# Side-chain replacements in a minibinder against a ricin B lectin domain

Target, a ricin B lectin domain-containing protein from Pseudonocardiaceae: MARVCAALLIAGASLVGATGTASAAEVFQTFRNVYSGLCLDDSRDFSVRTFHCNGTNYQRWGVTVWNDGTRQLRNVATNRCLGARKYGAGGVLTSGACGPSSVMSWYVRRAPNGIWFESQEVHADCLVDDGGDYAGGNYVGLTSCIGGHYPTDIAWG

Starting binder, 72 residues: MSSSSKKSDKRHKKIFELASSMSTSEAIEYFRALLQKPAVPEEEASSSSEDELTAQEQGFVRALLHKLEKKQ

Predicted starting complex, target first:
Amino acid sequence: MARVCAALLIAGASLVGATGTASAAEVFQTFRNVYSGLCLDDSRDFSVRTFHCNGTNYQRWGVTVWNDGTRQLRNVATNRCLGARKYGAGGVLTSGACGPSSVMSWYVRRAPNGIWFESQEVHADCLVDDGGDYAGGNYVGLTSCIGGHYPTDIAWG
Amino acid sequence: MSSSSKKSDKRHKKIFELASSMSTSEAIEYFRALLQKPAVPEEEASSSSEDELTAQEQGFVRALLHKLEKKQ
Repeated sequence: MARVCAALLIAGASLVGATGTASAAEVFQTFRNVYSGLCLDDSRDFSVRTFHCNGTNYQRWGVTVWNDGTRQLRNVATNRCLGARKYGAGGVLTSGACGPSSVMSWYVRRAPNGIWFESQEVHADCLVDDGGDYAGGNYVGLTSCIGGHYPTDIAWG
Repeated sequence: MSSSSKKSDKRHKKIFELASSMSTSEAIEYFRALLQKPAVPEEEASSSSEDELTAQEQGFVRALLHKLEKKQ
């Protein structure tokens, strides 16, 4: 019977999964796409893209790990966080104010070919280098993580 | 977070929520129309109309347009 009180504490565990508490200090990384060889890049002149790896703060990302295991990706140069919103059956990228919302949160999945970023907001959609030509680099978007045969364009290192 | 950043987030939501109710061909034409105007500076974004986009907003429209055009 007092076990019902323990069940209420499990409701508190649900709250932990929804809270904005970081589990560790921000760690700085770059992210190079396995398919294109280009680095994830943000600047005020464009939206997020991939671009030739150049070691600048435009390609440096502060990574915060939330208590539910998801990550926030903050661009050092722009101070904008990368996010995703639903579009039809898939998603579209956005960026803006950082914070512990599902829009700005990513599951990290380790695969033999690298790291995949799956959107928390747009279930089963992964950050992708979508090719093309956008300001001398490539477009970045979302595509199904379930692409089957091990796509390299959603893999980052 | 600045007021222009909040306004840009609202515009992003409106654009893509509206386009998501369209057919793919209709969405492509809508995005092409949005991109015909030059980008406005971020400092003017809070006073601009719904079809006057910042460079960042245009970038997200271009990226989705690129994906949709690849599917056709």

The binder's first helix lay against target R85, Y87 and V92. Its third helix ran from target S47 and R80, across L93–S95, to D130 and Y139. All structures and effects were computed, not measured by experiment. Each design was built on and compared with the template, the best sequence up to that point.

## 1. D9→A + E42→P

Binder D9 in helix 1 formed a salt bridge with target R85, and the loop residue E42 paired with target R44 and R80. The design was predicted to bind more weakly and was dropped. Neither new residue held a steady contact, so the loss of acidic partners for these arginines was the likely cause.

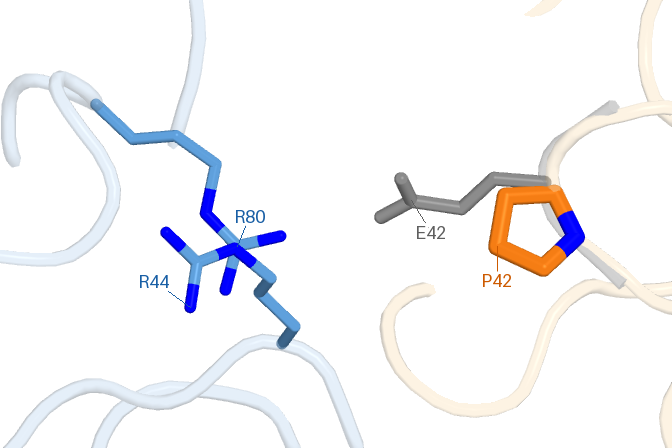
E42→P near target R44 and R80, with the old side chain gray, the new one orange and target residues blue. The close-ups each come from a single predicted structure, whose polar contacts are dashed; the text goes by what most predictions agree on, which may be fewer bonds.

## 2. A55→V

Binder A55 in helix 3 only grazed target R44, D45, S47 and Y134. Predicted binding was stronger, and this became the template. Valine rested against target D45 and F46, its branched side chain probably filling space that alanine left empty.

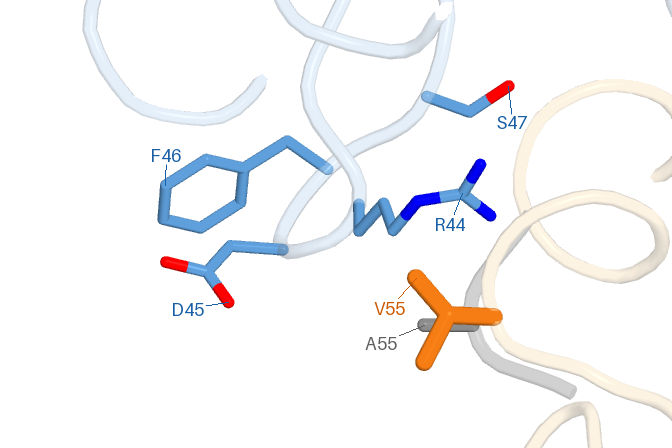
A55→V beside target R44, D45, F46 and S47.

## 3. S5→D + A63→Y + H66→Y

Binder S5 in helix 1 had no stable partner. In helix 3, A63 brushed target Y139 and V140, while H66 contacted target Y139 and hydrogen-bonded to the D130 backbone. The replacements were predicted to boost binding and were carried forward.

D5 hydrogen-bonded to the target A97 backbone. Y63 hydrogen-bonded to target D130 and lay against Y139 and G141, and Y66 added a bond to the target G132 backbone. Tyrosine plausibly suited this patch because its ring can cover exposed glycines while its hydroxyl finds polar partners. The pose also shifted, bringing binder D9 and H12 onto target Y87, so no single replacement could be credited.

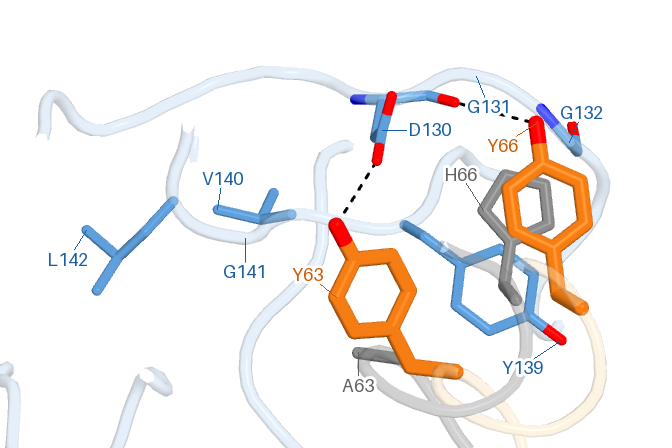
H66→Y and A63→Y with target D130–G132 and Y139–L142.

## 4. H12→M + F16→Y

In helix 1, binder H12 touched target Y87, and F16 touched target Y87 and V92. The pair gave a predicted gain and entered the template. Both new residues kept the same partners, while binder Q56 gained a hydrogen bond to target R80. A closer fit around target Y87 was possible, but the contacts did not clearly explain the gain.

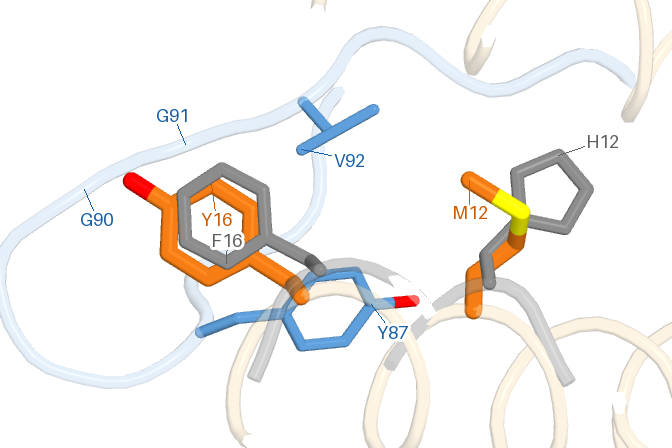
F16→Y and H12→M near target Y87, G90, G91 and V92.

## 5. K10→R

Binder K10 in helix 1 had no lasting contact with the target. Predicted binding was essentially unchanged, and the template stayed. Arginine likewise found no partner, as expected for a position outside the interface.

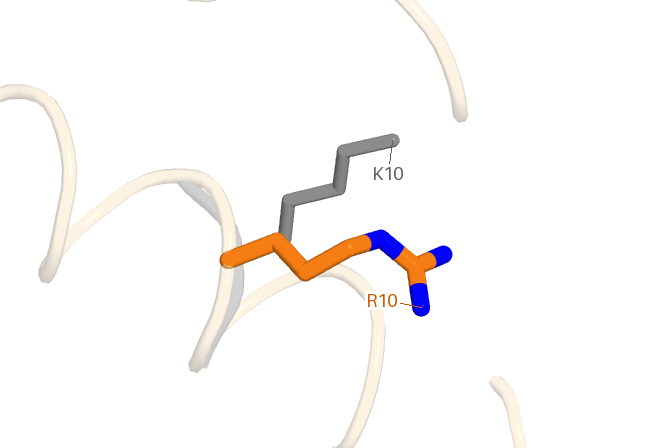
K10→R, with no target residue close enough to be drawn.

## 6. K13→R + R62→N + Y63→Q

Binder K13 touched target Y87, R62 touched target Y134, and Y63 engaged target D130, Y139 and G141. The combination was predicted to diminish binding and was discarded. R13 retained its partner, but N62 left target Y134. Q63 still hydrogen-bonded to target D130, suggesting that this bond alone might not substitute for the aromatic ring.

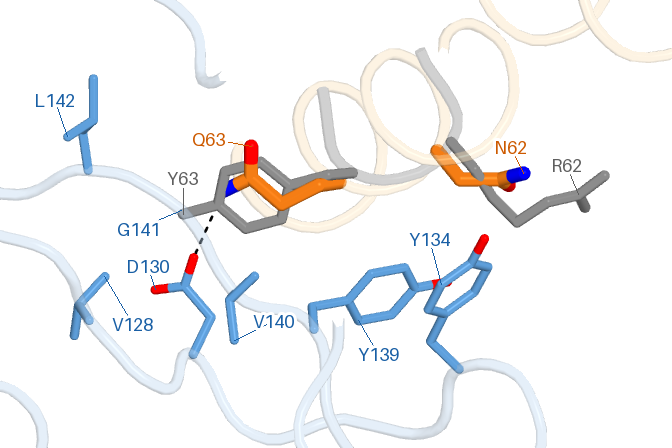
Y63→Q and R62→N near target D130, Y134 and Y139–L142.

## 7. M12→G + F60→L

Binder M12 leaned on target Y87, and F60 in helix 3 sat against target S47, V48, L93 and T94. A predicted loss followed, leaving the template in place. G12 hardly reached target Y87, and L60 contacted only target V92. Both replacements reduced nonpolar coverage, and glycine may also have destabilized the helix.

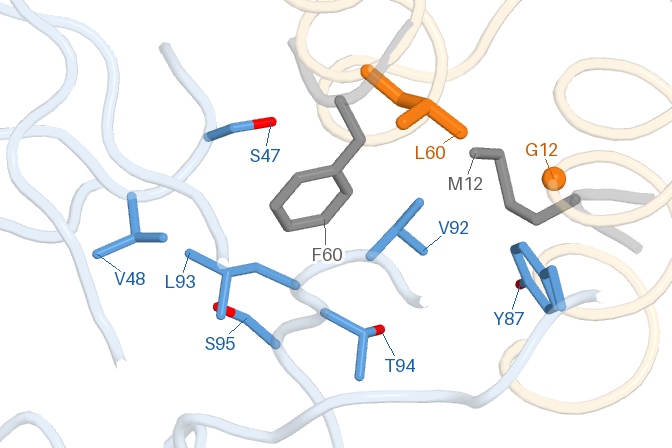
F60→L and M12→G with target S47, V48, Y87 and V92–S95.

## 8. K13→H

Binder K13 lay alongside target Y87. The design was predicted to bind about equally well and was not adopted. Histidine made the same contact, so a full positive charge appeared unnecessary here.

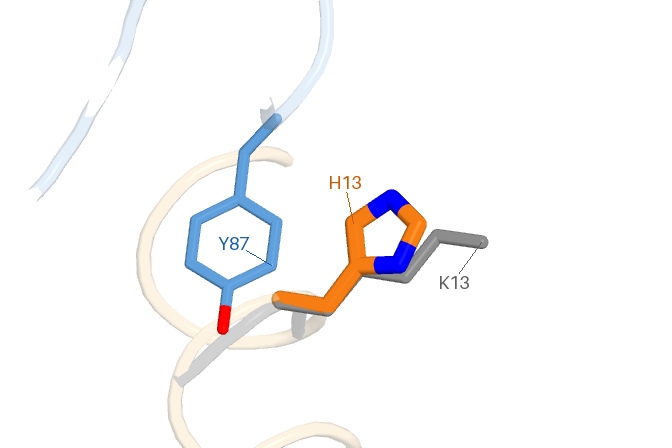
K13→H beside target Y87.

## 9. Y16→W + R62→W

Binder Y16 covered target Y87 and V92, and R62 rested on target Y134. Predicted binding hardly changed, so the template stood. W16 kept both partners, reached target G90 and hydrogen-bonded to the Y87 backbone, whereas W62 only skimmed target Y134 and Y139. The two effects were either small or offsetting.

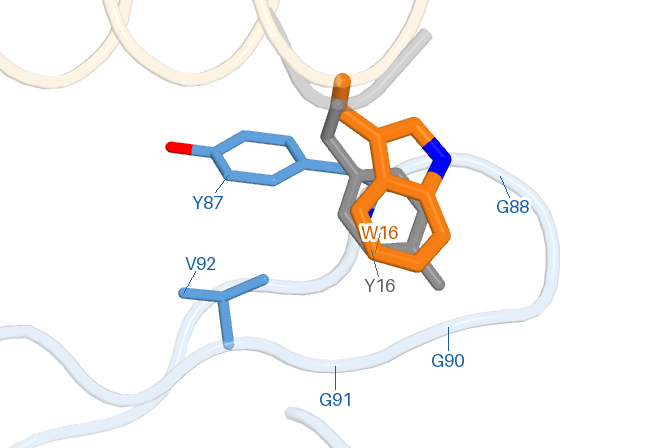
Y16→W near target Y87, G88 and G90–V92.

## 10. D9→Y + F60→Y + R62→E

Binder D9 paired with target R85 and hydrogen-bonded to Y87, F60 lay on the patch around target L93, and R62 met target Y134. The design was predicted to bind worse and was set aside. Y9 kept its neighbors but lost the polar bonds, and E62 made little contact. These losses may have outweighed the new hydrogen bonds from Y60 to target S95.

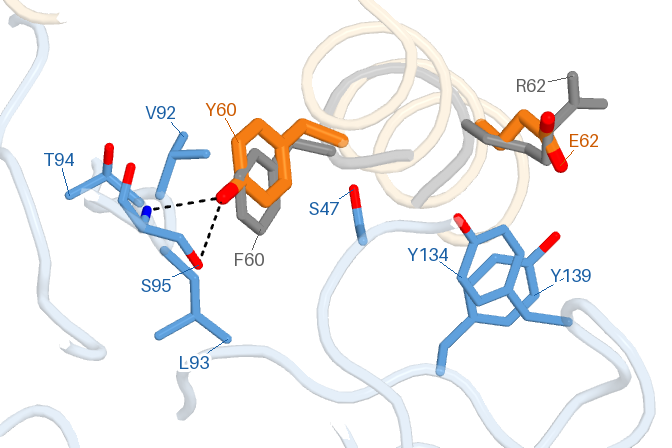
F60→Y and R62→E with target S47, V92–S95, Y134 and Y139.

## 11. S2→Y + D5→W

Binder S2, in the N-terminal loop, grazed target A97, while D5 touched target G96 and bonded to the A97 backbone. Predicted binding was weaker, and neither replacement was kept. Y2 found no steady partner, and W5 moved to target R85. The bulky ring probably could not replace a short polar contact with the backbone.

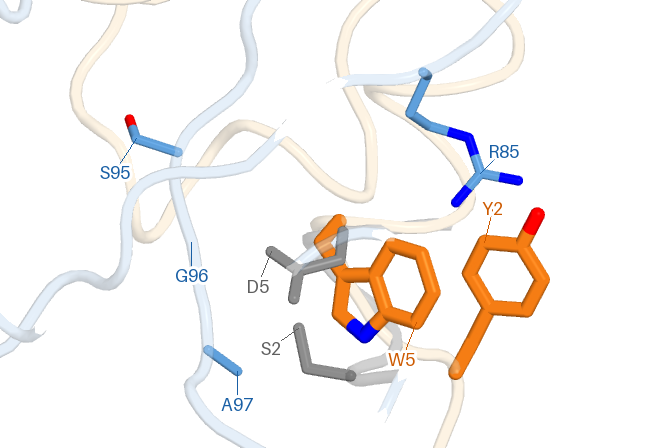
D5→W and S2→Y near target R85 and S95–A97.

## 12. M1→D

The binder's N-terminal M1 had only marginal contact with target R85. The replacement was predicted to be neutral and was not retained. D1 formed a salt bridge with that arginine, but an exposed pair at a presumably mobile terminus may contribute little.

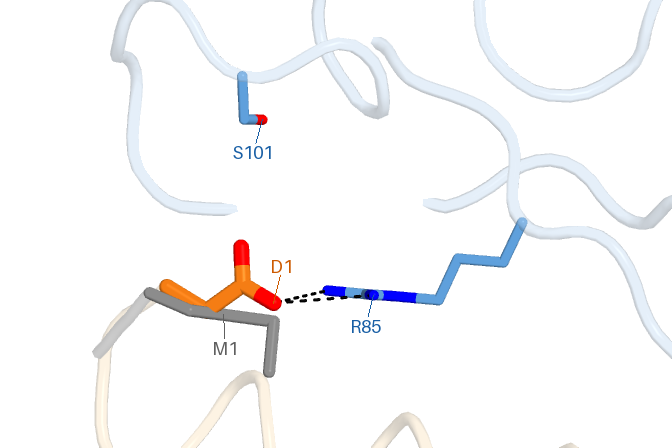
M1→D near target R85 and S101.

## 13. Y63→K + K67→N

Binder Y63 hydrogen-bonded to target D130, and K67, a helical turn later, formed a salt bridge with it. The predicted loss was large, and the template remained. K63 took over the salt bridge but missed target G141, and N67 scarcely reached target D130. Relocating the charge apparently did not make up for removing the ring.

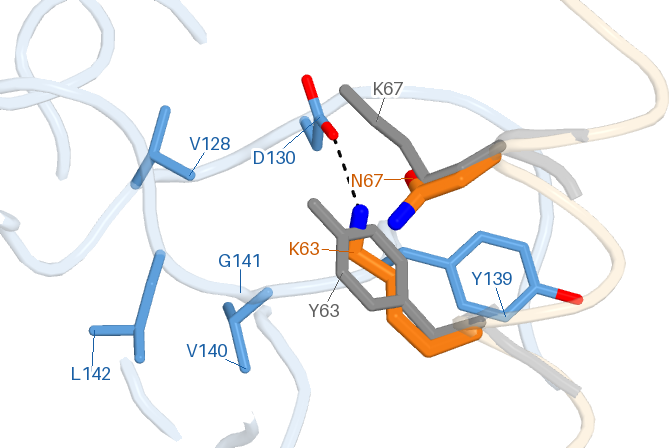
Y63→K and K67→N around target D130 and Y139–L142.

## 14. D5→N + Y66→R + K67→R

Binder D5 bonded to the target A97 backbone, Y66 to the target D130 and G132 backbones, and K67 to the target D130 side chain. This design was predicted to bind more weakly and went no further. N5 preserved its bond. R66 paired with target D130 but lost G132, R67 turned to the target L142 backbone, and binder Y63 lost its hydrogen bond. Disruption of this network was a plausible cause.

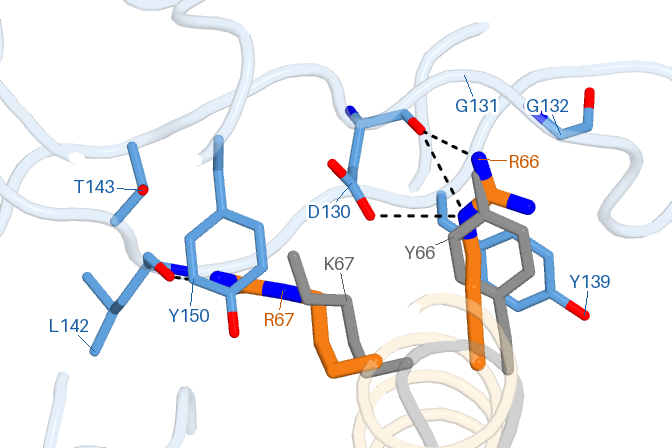
Y66→R and K67→R near target D130–G132, Y139 and L142.

## 15. D5→N + D9→R + Y66→H

Binder D5 contacted target G96 and A97, D9 paired with target R85, and Y66 spanned target D130, G132 and Y139. Predicted binding was much weaker, and the design was dropped. R9 placed a positive charge beside target R85, probably causing repulsion. N5 also disengaged, H66 missed target G132, and binder Y63 and K67 lost their bonds to target D130.

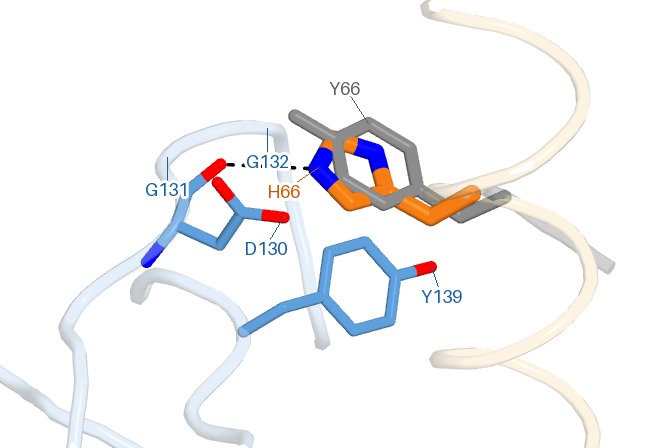
Y66→H with target D130–G132 and Y139.

## 16. Q56→Y

Binder Q56 in helix 3 touched target S47 and hydrogen-bonded to R80. No appreciable change in binding was predicted, and the template was retained. Tyrosine reached target D42, S43 and R44 but gave up the hydrogen bond to R80, perhaps an even exchange.

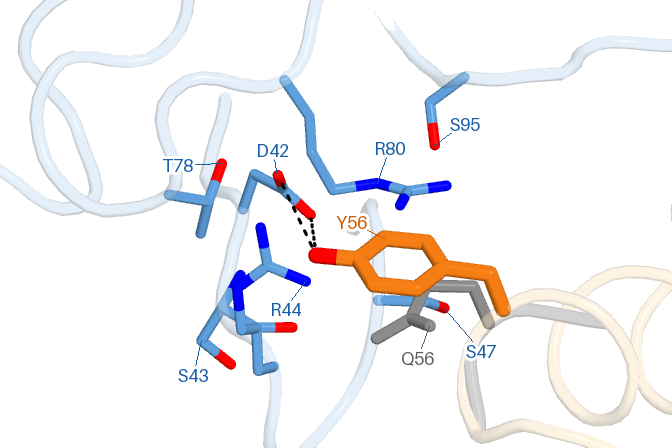
Q56→Y among target D42–R44, S47 and R80.

## 17. D9→Y + V55→Y + Y63→E

Binder D9 engaged target R85 and Y87, V55 met target D45 and F46, and Y63 bonded to target D130. The replacements were predicted to diminish binding sharply and were discarded. Y9 lost the salt bridge, and Y55 lost target F46. E63 brought a likely repulsive charge next to target D130, whose salt bridge with binder K67 disappeared.

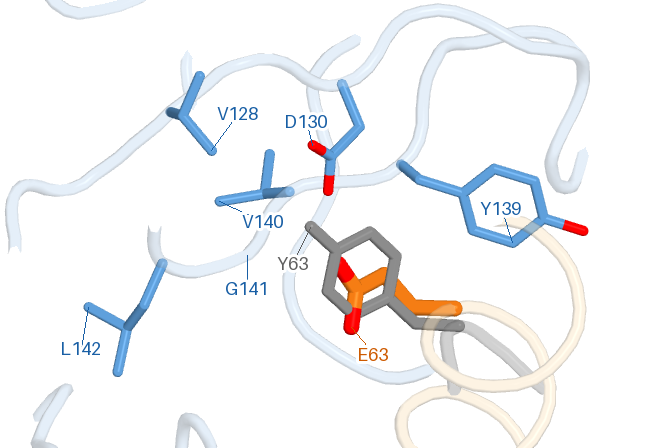
Y63→E near target D130 and Y139–L142.

## 18. K13→V + F60→S

Binder K13 adjoined target Y87, and F60 covered target S47, V48, L93 and T94. The design was predicted to bind far worse and was not kept. V13 maintained its contact, whereas S60 only brushed target V92 and L93. With position 13 having tolerated histidine, the missing phenyl ring was the likelier cause.

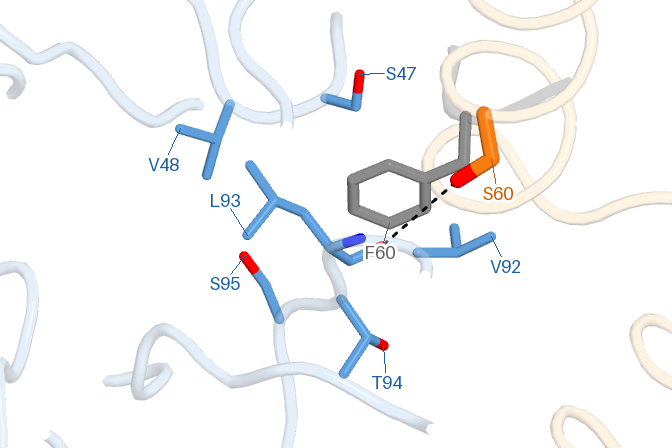
F60→S with target S47, V48 and V92–S95.

## 19. Y16→Q + Y63→Q

Binder Y16 lay on target Y87 and V92, and Y63 on target D130, Y139 and G141. A large predicted loss left the template unchanged. The binder could not be placed reliably, so new contacts could not be assigned. Removing an aromatic anchor from each contacting helix may have been responsible.

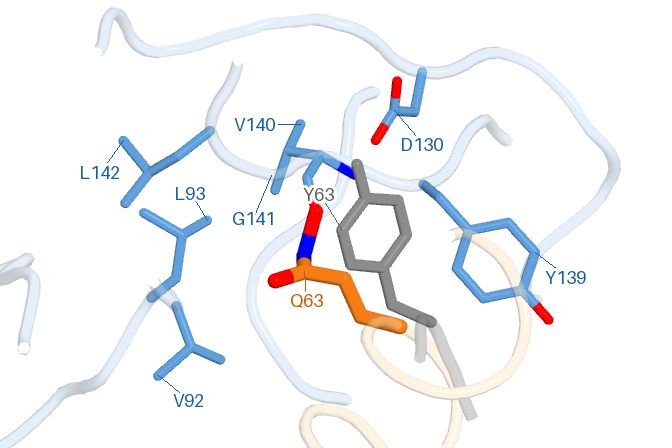
Y63→Q near target D130 and Y139–L142.

## The best binder and the target's preferences

Design 4 was the best overall: MSSSDKKSDKRMKKIYELASSMSTSEAIEYFRALLQKPAVPEEEASSSSEDELTVQEQGFVRYLLYKLEKKQ

It carried S5→D + H12→M + F16→Y + A55→V + A63→Y + H66→Y. Its interface was modelled with confidence, and it was predicted to bind far more tightly than the starting binder.

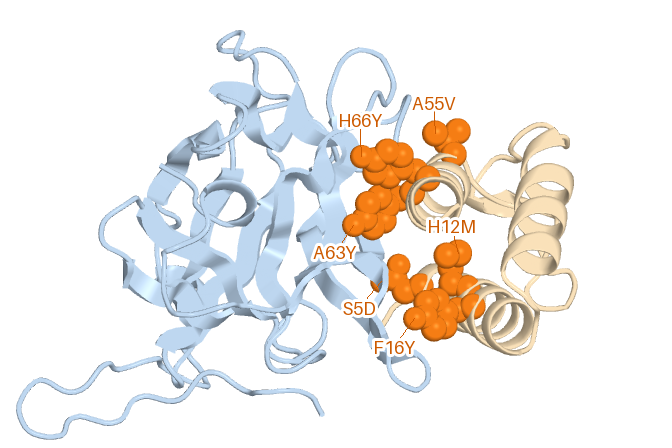
The final complex, with the target pale blue, the binder pale orange and side chains differing from the start as orange spheres.

On helix 1, the predictions favored aspartate at binder position 5 near the target A97 backbone and at 9 opposite target R85. Methionine at 12 and an aromatic residue at 16 suited target Y87. On helix 3, they favored valine at 55 against target F46, phenylalanine at 60 over target L93, tyrosines at 63 and 66 around target D130 and Y139, and lysine at 67 to pair with target D130. Most of these preferences were inferred from combined replacements, and only V55 gave a predicted gain in isolation.

The replacements tested singly at binder positions 1, 10, 13 and 56 made little difference, even when they added contacts. The predictions argued against positive charge facing target R85, negative charge facing target D130, and exchanging the aromatic anchors for smaller or flexible side chains.